Antibody Fv variants against a DUF493 domain-containing protein from Bacteroidota

Target sequence: MFMQSPQSPFGNNEKLKFPLSYDLKIIVISGNNHDDNKAMCEQIFVKLNVRFSNWRQKESKKGKYTSYTVHVRIIDEMMMKQLYAELNSIPGIKMAI

Starting Fv, numbered sequentially along each chain: VH: QVQLKESGPGLVAPSQSLSITCTVSGLSLSGHAMNWVRQPPGKGLEWLGMILGMGIAYYNSTLKSRLSISKDNSKSQIFLKMNSLQTIDDARYYCVRTDEDGIELEYWGQGTLVTVSA VL: QAVVTQESALTTSPGETVTLTCRSSTGAVTEAHYANWVQEKPDHLFTGLIGATDDRLPGVPARFSGSLIGDKAALTITGAQTEDEAIYFCALLDNSRWVFGGGTKLTVL

Here is the predicted structure of the unmutated complex.
């Protein structure tokens, strides 16, 4: 059962419980301005009631993608799974970490 | 020196479960996606799944019902569990660490051979 | 559920330039697939070569380069060497999942 969950079956360093606050990384193929990219992500944050702050970004060395970082607060495992599924479904967005 | 080393049971009876541990040294697991990949004898590579830095896992869709990937950051270990093994699961199993953005398959372990004895 | 297709085998000679390709059943390979190239040598030794289409990974010789050519990802070896005889896999990221090609056996004679 827990094998279908991202929770560790061994469980020791994953003692952190929800709510969980961390820096979410989002990779976006270059082509839109930063405000548009952030707005697409923020629509999902608002929809799922995810608190967020402190956007940062870094261009890849060859300018082909932008790595965004945003601080988020995730209240439970269901919210986390929904957030990553929806972010990864946006065209041009790959790998939410 | 970054090193990934898989440790598994070698031989597994049919219908039993496989557990493999990947131990990482020289780099932090935090913030990096870790992947499991296998190579059946004489065949190509098959991606099994990955676990993201914060713990969410994605799985190969045809194998998802039998797989579980987890990690222990304090021990720098990533785990693969696979249920209901059959001889088609004979393979060398590898762990692979990505770059910080999760899009470059940078570091590959040596792999551990798993044989399902019939 | 994409199928990633590579040439099954290619032969080249030392000093020659050879290009391996990687195509997807779902359409053109783009920068959003983050094509990776991985080398397999005996005995089951895998080394990452290229990530994100054209980013040469640390320690990889400069003769290896990645690109998009038409609808395909490509690995080019400029001035092939005998030690480049190996199997080369491409991997494409699709829907947050990696899909490997079948591998290309490169013979250098």
């Amino acid at each position: 059962m827990f094998m279908q969950s991202p929770q560790s079956p061994f469980g020791n360093n994953e003692k952190l419980k929800f709510p969980l606050s961390y820096d979410l990384k989002i990779i976006v193929i270059s082509g839109n301005n930063h405000d548009d990219n952030k707005a697409m992500c923020e629509q999902i944050f608002v929809k799922l009631n995810v608190r967020f702050s402190n956007w940062r970004q870094k261009e890849s060395k060859k300018g082909k993608y932008t790595s965004y970082t945003v601080h988020v607060r995730i209240i439970d495992e269901m919210m986390m799974k929904q957030l990553y599924a929806e972010l990864n479904s946006i065209p041009g967005i790959k790998m939410a970490i | 020196q970054v090193q990934l080393k898989e440790s598994g049971p070698g031989l597994v009876a049919p219908s039993q479960s496989l557990s493999i541990t990947c131990t990482v040294s020289g780099l932090s697991l935090s913030g990096h996606a870790m992947n499991w990949v296998r190579q059946p004898p004489g065949k190509g590579l098959e991606w099994l799944g990955m676990i993201l830095g914060m713990g969410i896992a994605y799985y190969n869709s045809t194998l998802k019902s039998r797989l579980s990937i987890s990690k222990d950051n304090s021990k720098s270990q990533i785990f693969l569990k696979m249920n209901s093994l059959q001889t088609i699961d004979d393979a060398r199993y590898y762990c692979v660490r990505t770059d910080e953005d999760g899009i470059e398959l940078e570091y590959w372990g040596q792999g551990t051979l798993v044989t399902v004895s019939a | 559920q994409a199928v990633v297709t590579q040439e099954s085998a290619l032969t080249t000679s030392p000093g020659e330039t050879v290009t391996l390709t990687c195509r997807s059943s779902t359409g053109a390979v783009t920068e959003a697939h983050y094509a990776n190239w991985v080398q397999e040598k005996p005995d089951h030794l895998f080394t990452g070569l290229i990530g994100a289409t054209d980013d040469r990974l640390p320690g990889v010789p400069a003769r290896f380069s990645g690109s998009l050519i038409g609808d395909k990802a490509a690995l080019t070896i400029t001035g092939a060497q005998t030690e480049d005889e190996a199997i080369y896999f491409c991997a494409l990221l699709d829907n947050s999942r990696w899909v490997f090609g079948g591998g290309t056996k490169l013979t250098v004679l």

All structures and effects described here come from a structure prediction model, not from measurement, and real binding may differ.

1. Heavy-chain I56Y, in CDR-H2, gives a predicted gain. Ile56 packs against the target's Pro6, Met80 and Tyr84. With tyrosine the pose shifts, and the side chain keeps Met80 and Tyr84 while leaving Pro6. A broad aromatic ring probably covers these two helix residues better than a branched aliphatic group does. This variant becomes the parent sequence.

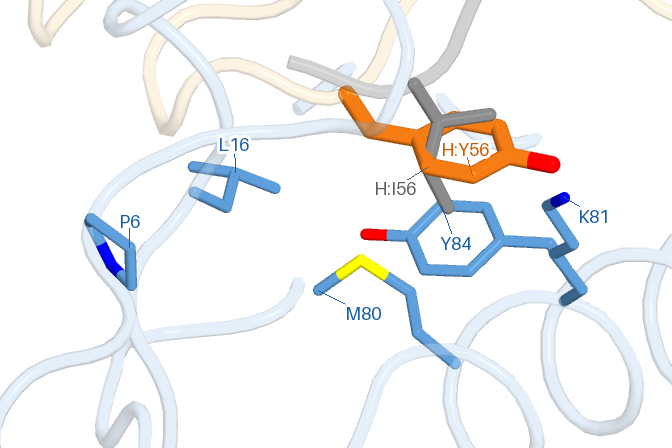
Heavy-chain I56Y, with the old side chain in gray, the new one in orange, and target residues including Pro6, Met80 and Tyr84 in blue. Dashes in these pictures mark polar contacts in a single prediction; the text follows the consensus of the predictions, so the two can differ.

2. With light-chain A32S, in CDR-L1, predicted binding is unchanged. Alanine and serine both rest against the target's Ile29. The two are similar in size, and the added hydroxyl finds no hydrogen-bond partner on the target, which may be why it makes so little difference. The parent sequence keeps Ala32.

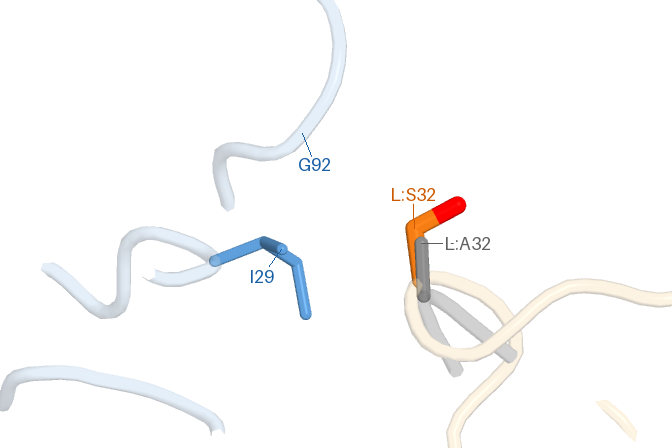
Light-chain A32S beside target Ile29 and Gly92.

3. Heavy-chain L52A, in CDR-H2, is superior by the score. Leu52 lies against the target's Tyr84, Ala96 and Ile97, whereas alanine reaches only Ile97. Contacts form elsewhere, however: heavy-chain Met54 meets target Tyr84, heavy-chain Ile103 meets target Ile27, and light-chain Tyr34 leaves target Ile29 and hydrogen-bonds to the backbone of Lys64. Removing bulk may let the surrounding loops settle more closely. The replacement joins I56Y in the parent sequence.

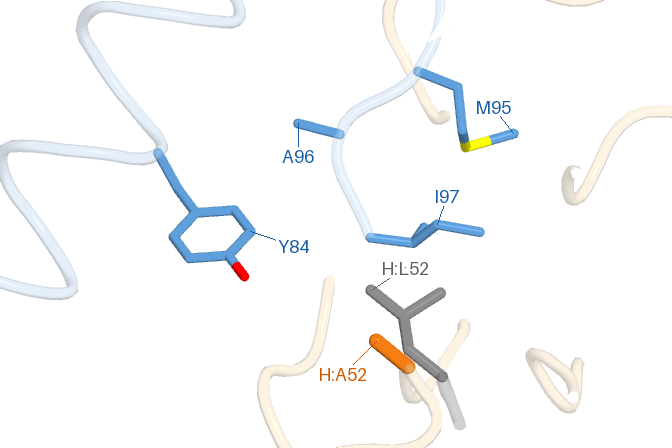
Heavy-chain L52A with target Tyr84, Met95, Ala96 and Ile97.

4. Heavy-chain Y58F, in CDR-H2, is predicted to be harmless, though no better than the parent sequence. Tyr58 hydrogen-bonds to the target's Asn88 and to the backbone of Ala96. Phenylalanine lacks the hydroxyl and instead lies against target Tyr84 and Ile97. This nonpolar packing seems to compensate for the lost bonds. Tyr58 is retained.

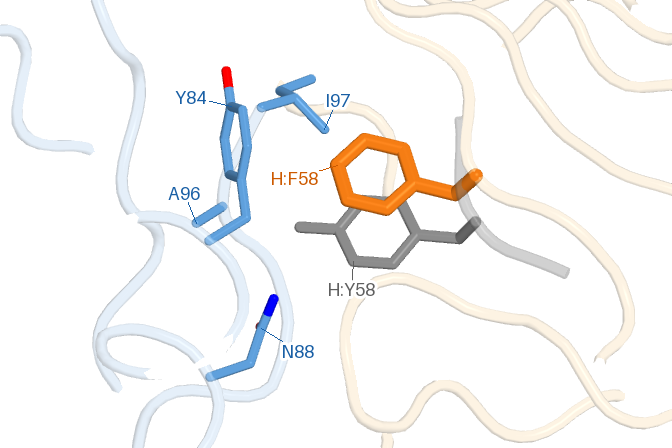
Heavy-chain Y58F among target Tyr84, Asn88, Ala96 and Ile97.

5. Heavy-chain I103W, in CDR-H3, brings a large predicted loss. Ile103 sits against the target's Ile27 and Tyr65. Tryptophan leaves Ile27 and spreads over Ser60, Tyr65, Thr66 and Ser67. The pose shifts, and heavy-chain Met54 comes away from target Met80 and Tyr84. The indole is probably too large to fit without disturbing the rest of the interface.

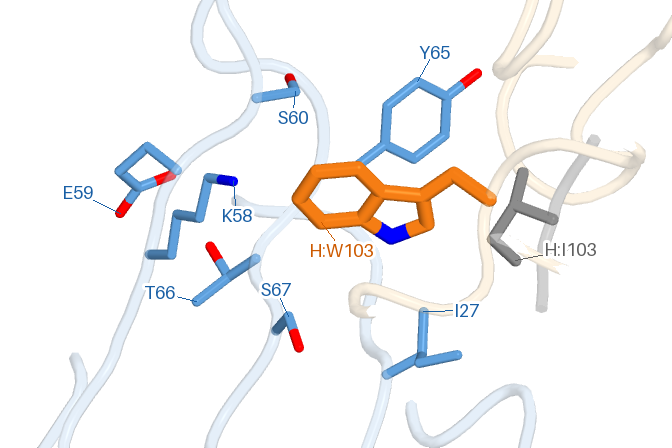
Heavy-chain I103W with target Ile27, Ser60, Tyr65, Thr66 and Ser67.

6. Predicted binding is reduced by light-chain A32L. In the current parent sequence, Ala32 only grazes the target's Ile29 and Lys94. Leucine does pack against Ile29, but nearby light-chain Tyr34 loses its packing and backbone hydrogen bond with target Lys64. Since serine is tolerated here, the likely problem is that a larger side chain crowds the loop.

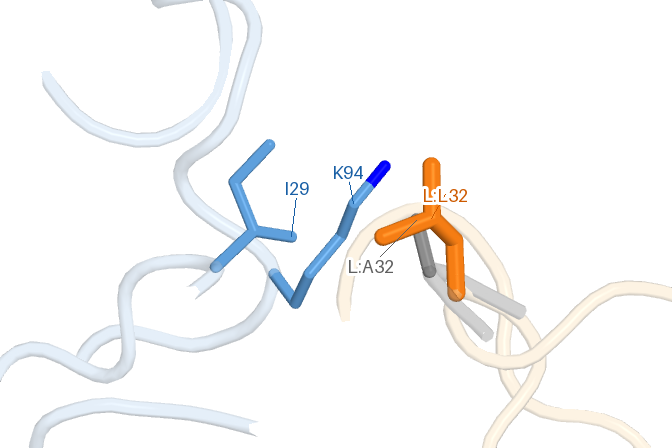
Light-chain A32L next to target Ile29 and Lys94.

7. Light-chain D54P, in CDR-L2, is inferior by the score. Asp54 forms salt bridges with the target's Lys62 and Lys64 and a backbone hydrogen bond with Lys62. Proline, which has neither a charge nor a backbone NH, retains only a glancing contact with Lys62. This lysine-bearing target loop appears to need an acidic partner.

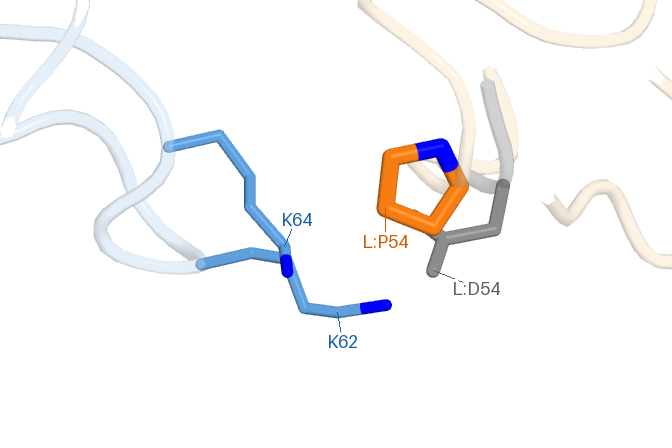
Light-chain D54P facing target Lys62 and Lys64.

8. Heavy-chain D101L, in CDR-H3, is predicted to be very harmful. Asp101 makes a salt bridge with the target's Lys25, hydrogen-bonds to Tyr65 and Ser67, and packs against Ile27 and Tyr65. Leucine has a similar shape and touches Ile27 and Ser67, but its side chain can make none of the polar interactions, and the pose shifts. The carboxylate probably anchors the loop on the target's strands.

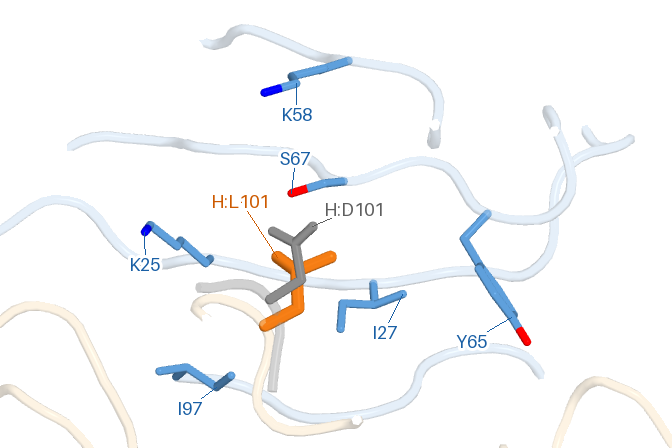
Heavy-chain D101L with target Lys25, Ile27, Tyr65 and Ser67.

9. Heavy-chain G102R, in CDR-H3, results in a predicted loss. Gly102 makes only faint contact with the target's Met95 and Ile97, and arginine does no more than brush Tyr65 and Ile97. The pose shifts, and heavy-chain Glu100 loses its backbone hydrogen bond with target Lys25. The long side chain seems to displace the loop while gaining no useful partner of its own.

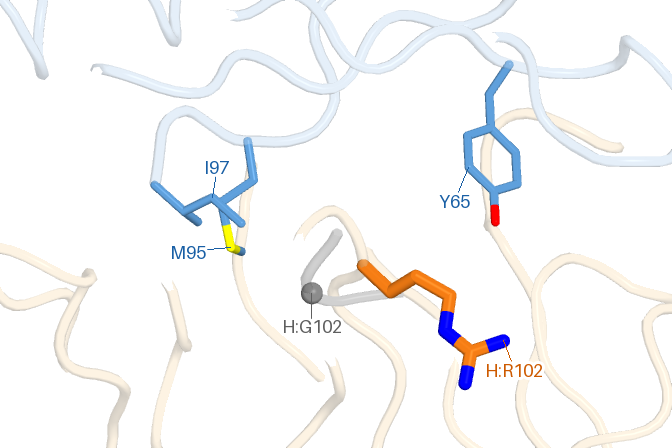
Heavy-chain G102R near target Tyr65, Met95 and Ile97.

10. Heavy-chain G102M also reduces predicted binding. Unlike glycine, methionine packs against the target's Ile27 and Tyr65. The pose shifts, however, and heavy-chain Asp101 loses its contacts with those same residues, picking up target Lys58 and a backbone bond with Ser67. The methionine apparently competes for a site that its neighbor fills better.

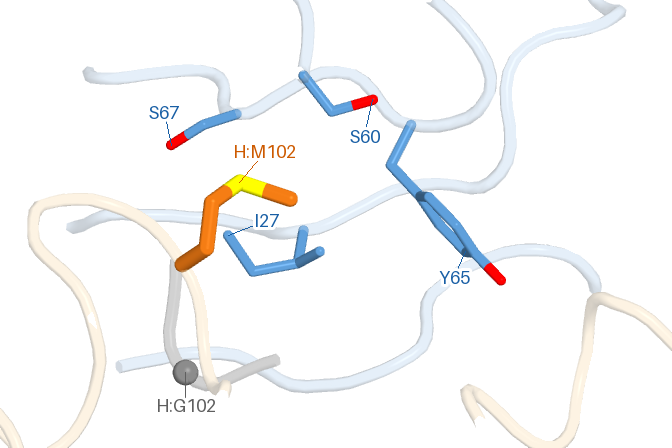
Heavy-chain G102M, with the old binder laid onto the new pose, beside target Ile27, Ser60, Tyr65 and Ser67.

11. By the score, heavy-chain G102N is inferior to the parent sequence. Asparagine packs against the target's Met95, and new light-chain hydrogen bonds form with target Lys94. Heavy-chain Ile103 meanwhile leaves target Ile27, and light-chain Tyr34 loses its bond to target Lys64. With charged, nonpolar and polar replacements all faring worse, the loop probably depends on glycine's small size or backbone freedom.

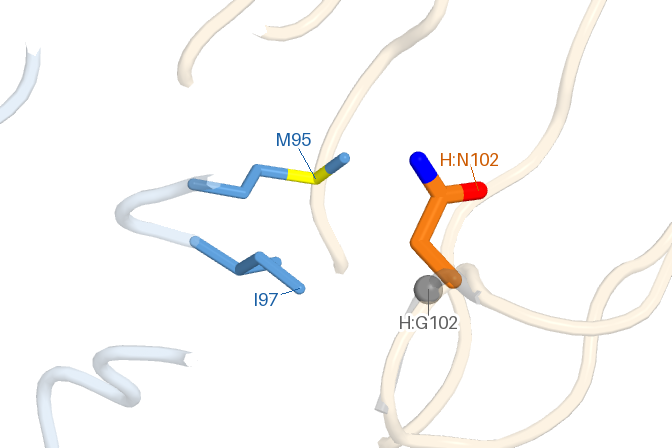
Heavy-chain G102N beside target Met95 and Ile97.

12. Light-chain L93F, in CDR-L3, is predicted to be harmful. Leucine and phenylalanine both lie against the target's Lys94 and Met95, so the ring adds no new partner. Heavy-chain Ile103 loses target Ile27, and light-chain Tyr34 loses target Lys64. The extra bulk may nudge the adjoining loops out of place.

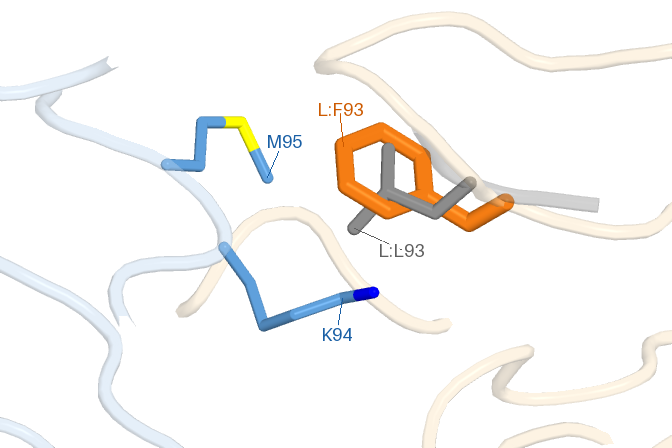
Light-chain L93F against target Lys94 and Met95.

13. Heavy-chain Y56I, which restores the starting residue while keeping Ala52, gives a predicted loss. Isoleucine contacts the target's Met80 and Tyr84, as tyrosine does, so the partners alone do not explain the difference. The pose shifts, and light-chain Tyr34 and Leu93 lose target Lys64 and Lys94, respectively. Tyrosine is thus favored with either leucine or alanine at heavy-chain position 52.

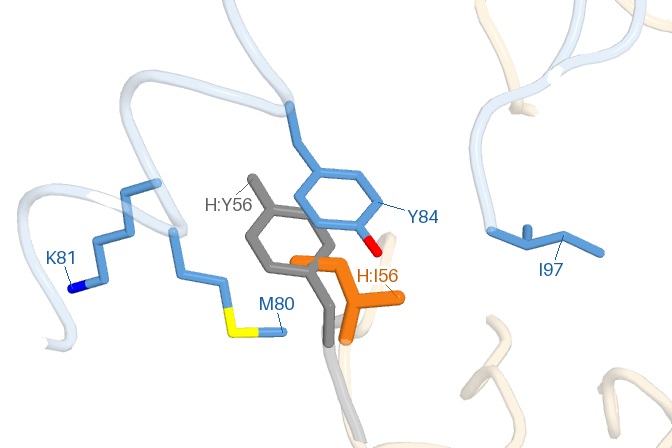
Heavy-chain Y56I with target Met80, Lys81, Tyr84 and Ile97.

14. With light-chain E31I, in CDR-L1, predicted binding is reduced. Glu31 lies along the target's Lys64 and forms a salt bridge with it. Isoleucine keeps the packing and adds target Ile29, but cannot pair with the charge, and light-chain Tyr34 also loses its hold on Lys64. The nonpolar contact seems a poor exchange for the salt bridge.

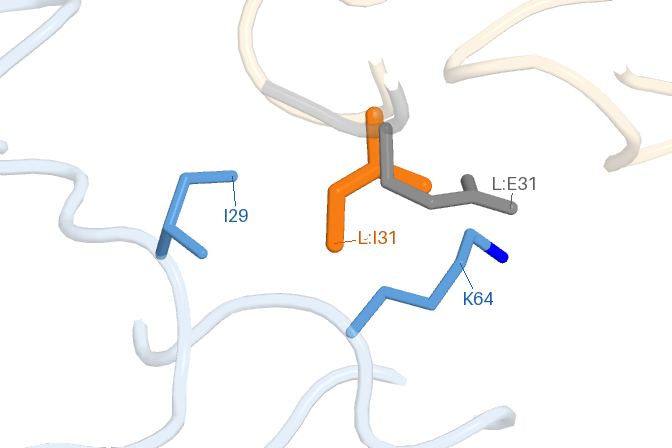
Light-chain E31I with target Ile29 and Lys64.

15. Heavy-chain Y56V is inferior by the score. Tyr56 covers the target's Met80 and Tyr84, while valine, in a shifted pose, touches Phe10, Tyr84 and Ile97. Heavy-chain Met54 also comes away from target Met80 and Tyr84, and a new backbone bond between heavy-chain Ala57 and target Pro9 does not make up for the changes. Like isoleucine, valine probably offers the helix too little surface.

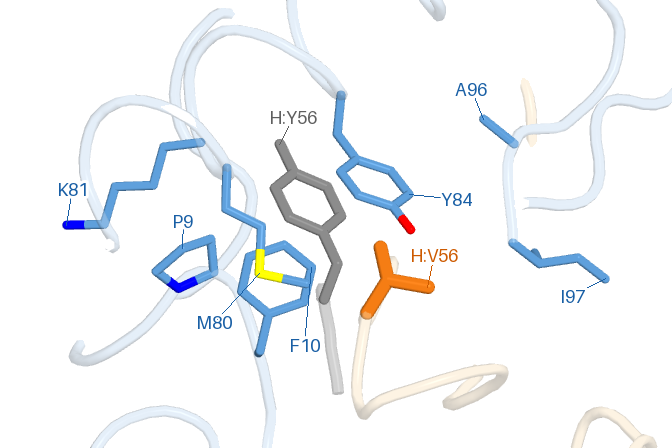
Heavy-chain Y56V among target Pro9, Phe10, Met80, Tyr84 and Ile97.

16. A predicted loss follows heavy-chain Y58I. Tyrosine's packing on the target's Asn88 and its hydrogen bonds to Asn88 and Ala96 all disappear, and isoleucine makes no lasting contact with the target. Because phenylalanine is tolerated, the reach of the aromatic ring appears to matter more than the hydroxyl.

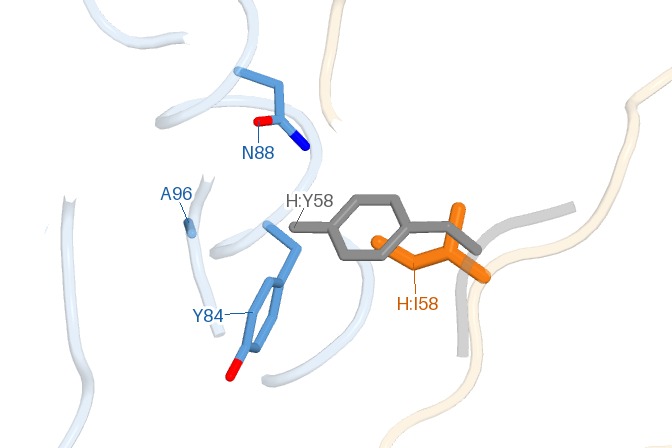
Heavy-chain Y58I near target Tyr84, Asn88 and Ala96.

17. Heavy-chain I103Q is predicted to be harmful. Glutamine keeps isoleucine's contact with the target's Tyr65 but loses Ile27, and its amide forms no hydrogen bond with the target in return. Taken with the tryptophan variant, which also leaves Ile27, this suggests that the site suits a compact nonpolar side chain able to touch both residues.

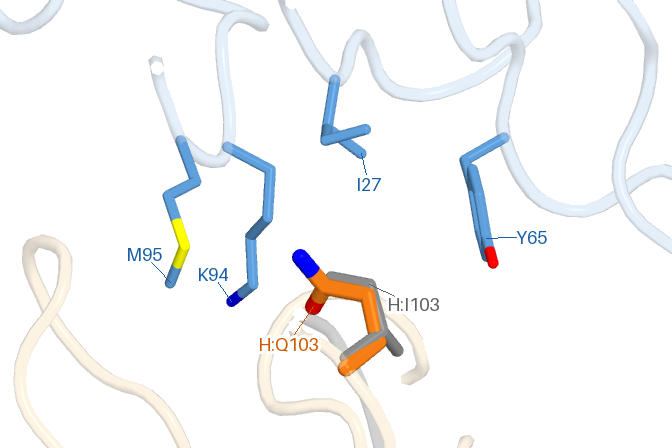
Heavy-chain I103Q with target Ile27, Tyr65, Lys94 and Met95.

18. Light-chain D54W reduces predicted binding. Tryptophan lies against the target's Lys62 but gives up aspartate's salt bridges to Lys62 and Lys64, along with the backbone hydrogen bond. As with proline, the missing negative charge is the likely cause, and a large surface does not substitute for it.

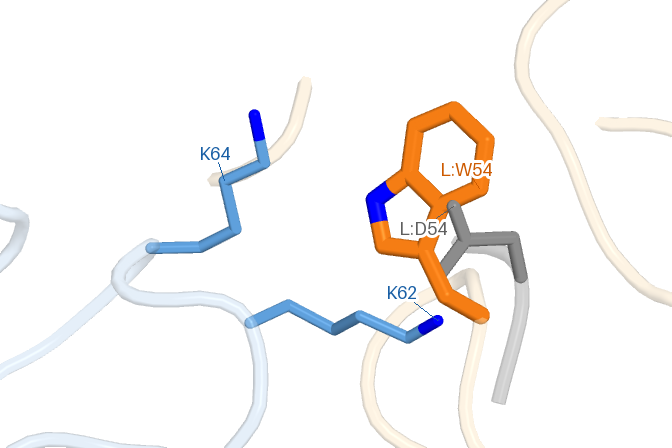
Light-chain D54W beside target Lys62 and Lys64.

The best design overall is variant 3, which carries heavy-chain I56Y and L52A. It is far superior to the starting Fv by the score, and its interface is predicted with confidence.

Final sequence: VH: QVQLKESGPGLVAPSQSLSITCTVSGLSLSGHAMNWVRQPPGKGLEWLGMIAGMGYAYYNSTLKSRLSISKDNSKSQIFLKMNSLQTIDDARYYCVRTDEDGIELEYWGQGTLVTVSA VL: QAVVTQESALTTSPGETVTLTCRSSTGAVTEAHYANWVQEKPDHLFTGLIGATDDRLPGVPARFSGSLIGDKAALTITGAQTEDEAIYFCALLDNSRWVFGGGTKLTVL

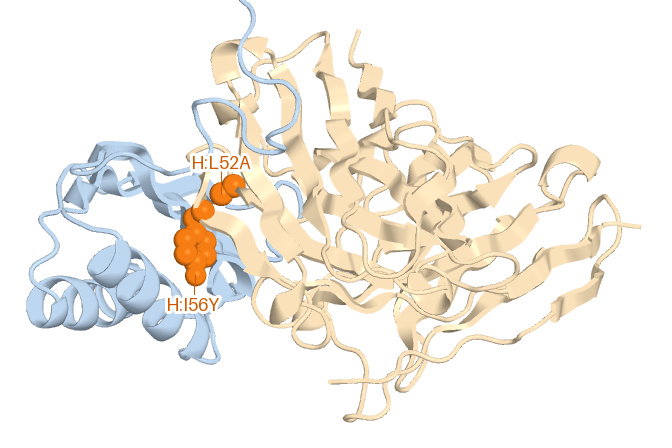
The whole final complex, with the target in pale blue, the binder in pale orange and the side chains that differ from the start as orange spheres.

Against the target's Met80 and Tyr84, the predictions favor tyrosine over isoleucine or valine at heavy-chain position 56, with a small alanine at position 52 beside target Ile97. Heavy-chain position 58 does best with an aromatic ring, either tyrosine or phenylalanine. On the target's strands, the favored CDR-H3 has Asp101 to engage Lys25, Tyr65 and Ser67, glycine at position 102, and a compact nonpolar Ile103 against Ile27 and Tyr65.

In the light chain, the predictions favor acidic side chains facing the target's lysines: Glu31 for Lys64, and Asp54 for both Lys62 and Lys64. Light-chain position 32 is best kept small, and leucine is preferred to phenylalanine at position 93, against target Lys94 and Met95. The changes to avoid are removing these acidic groups and adding bulk in CDR-H3 or at light-chain positions 32 and 93, even where doing so creates a new contact. The largest predicted losses come from leucine at heavy-chain position 101 and tryptophan at heavy-chain position 103.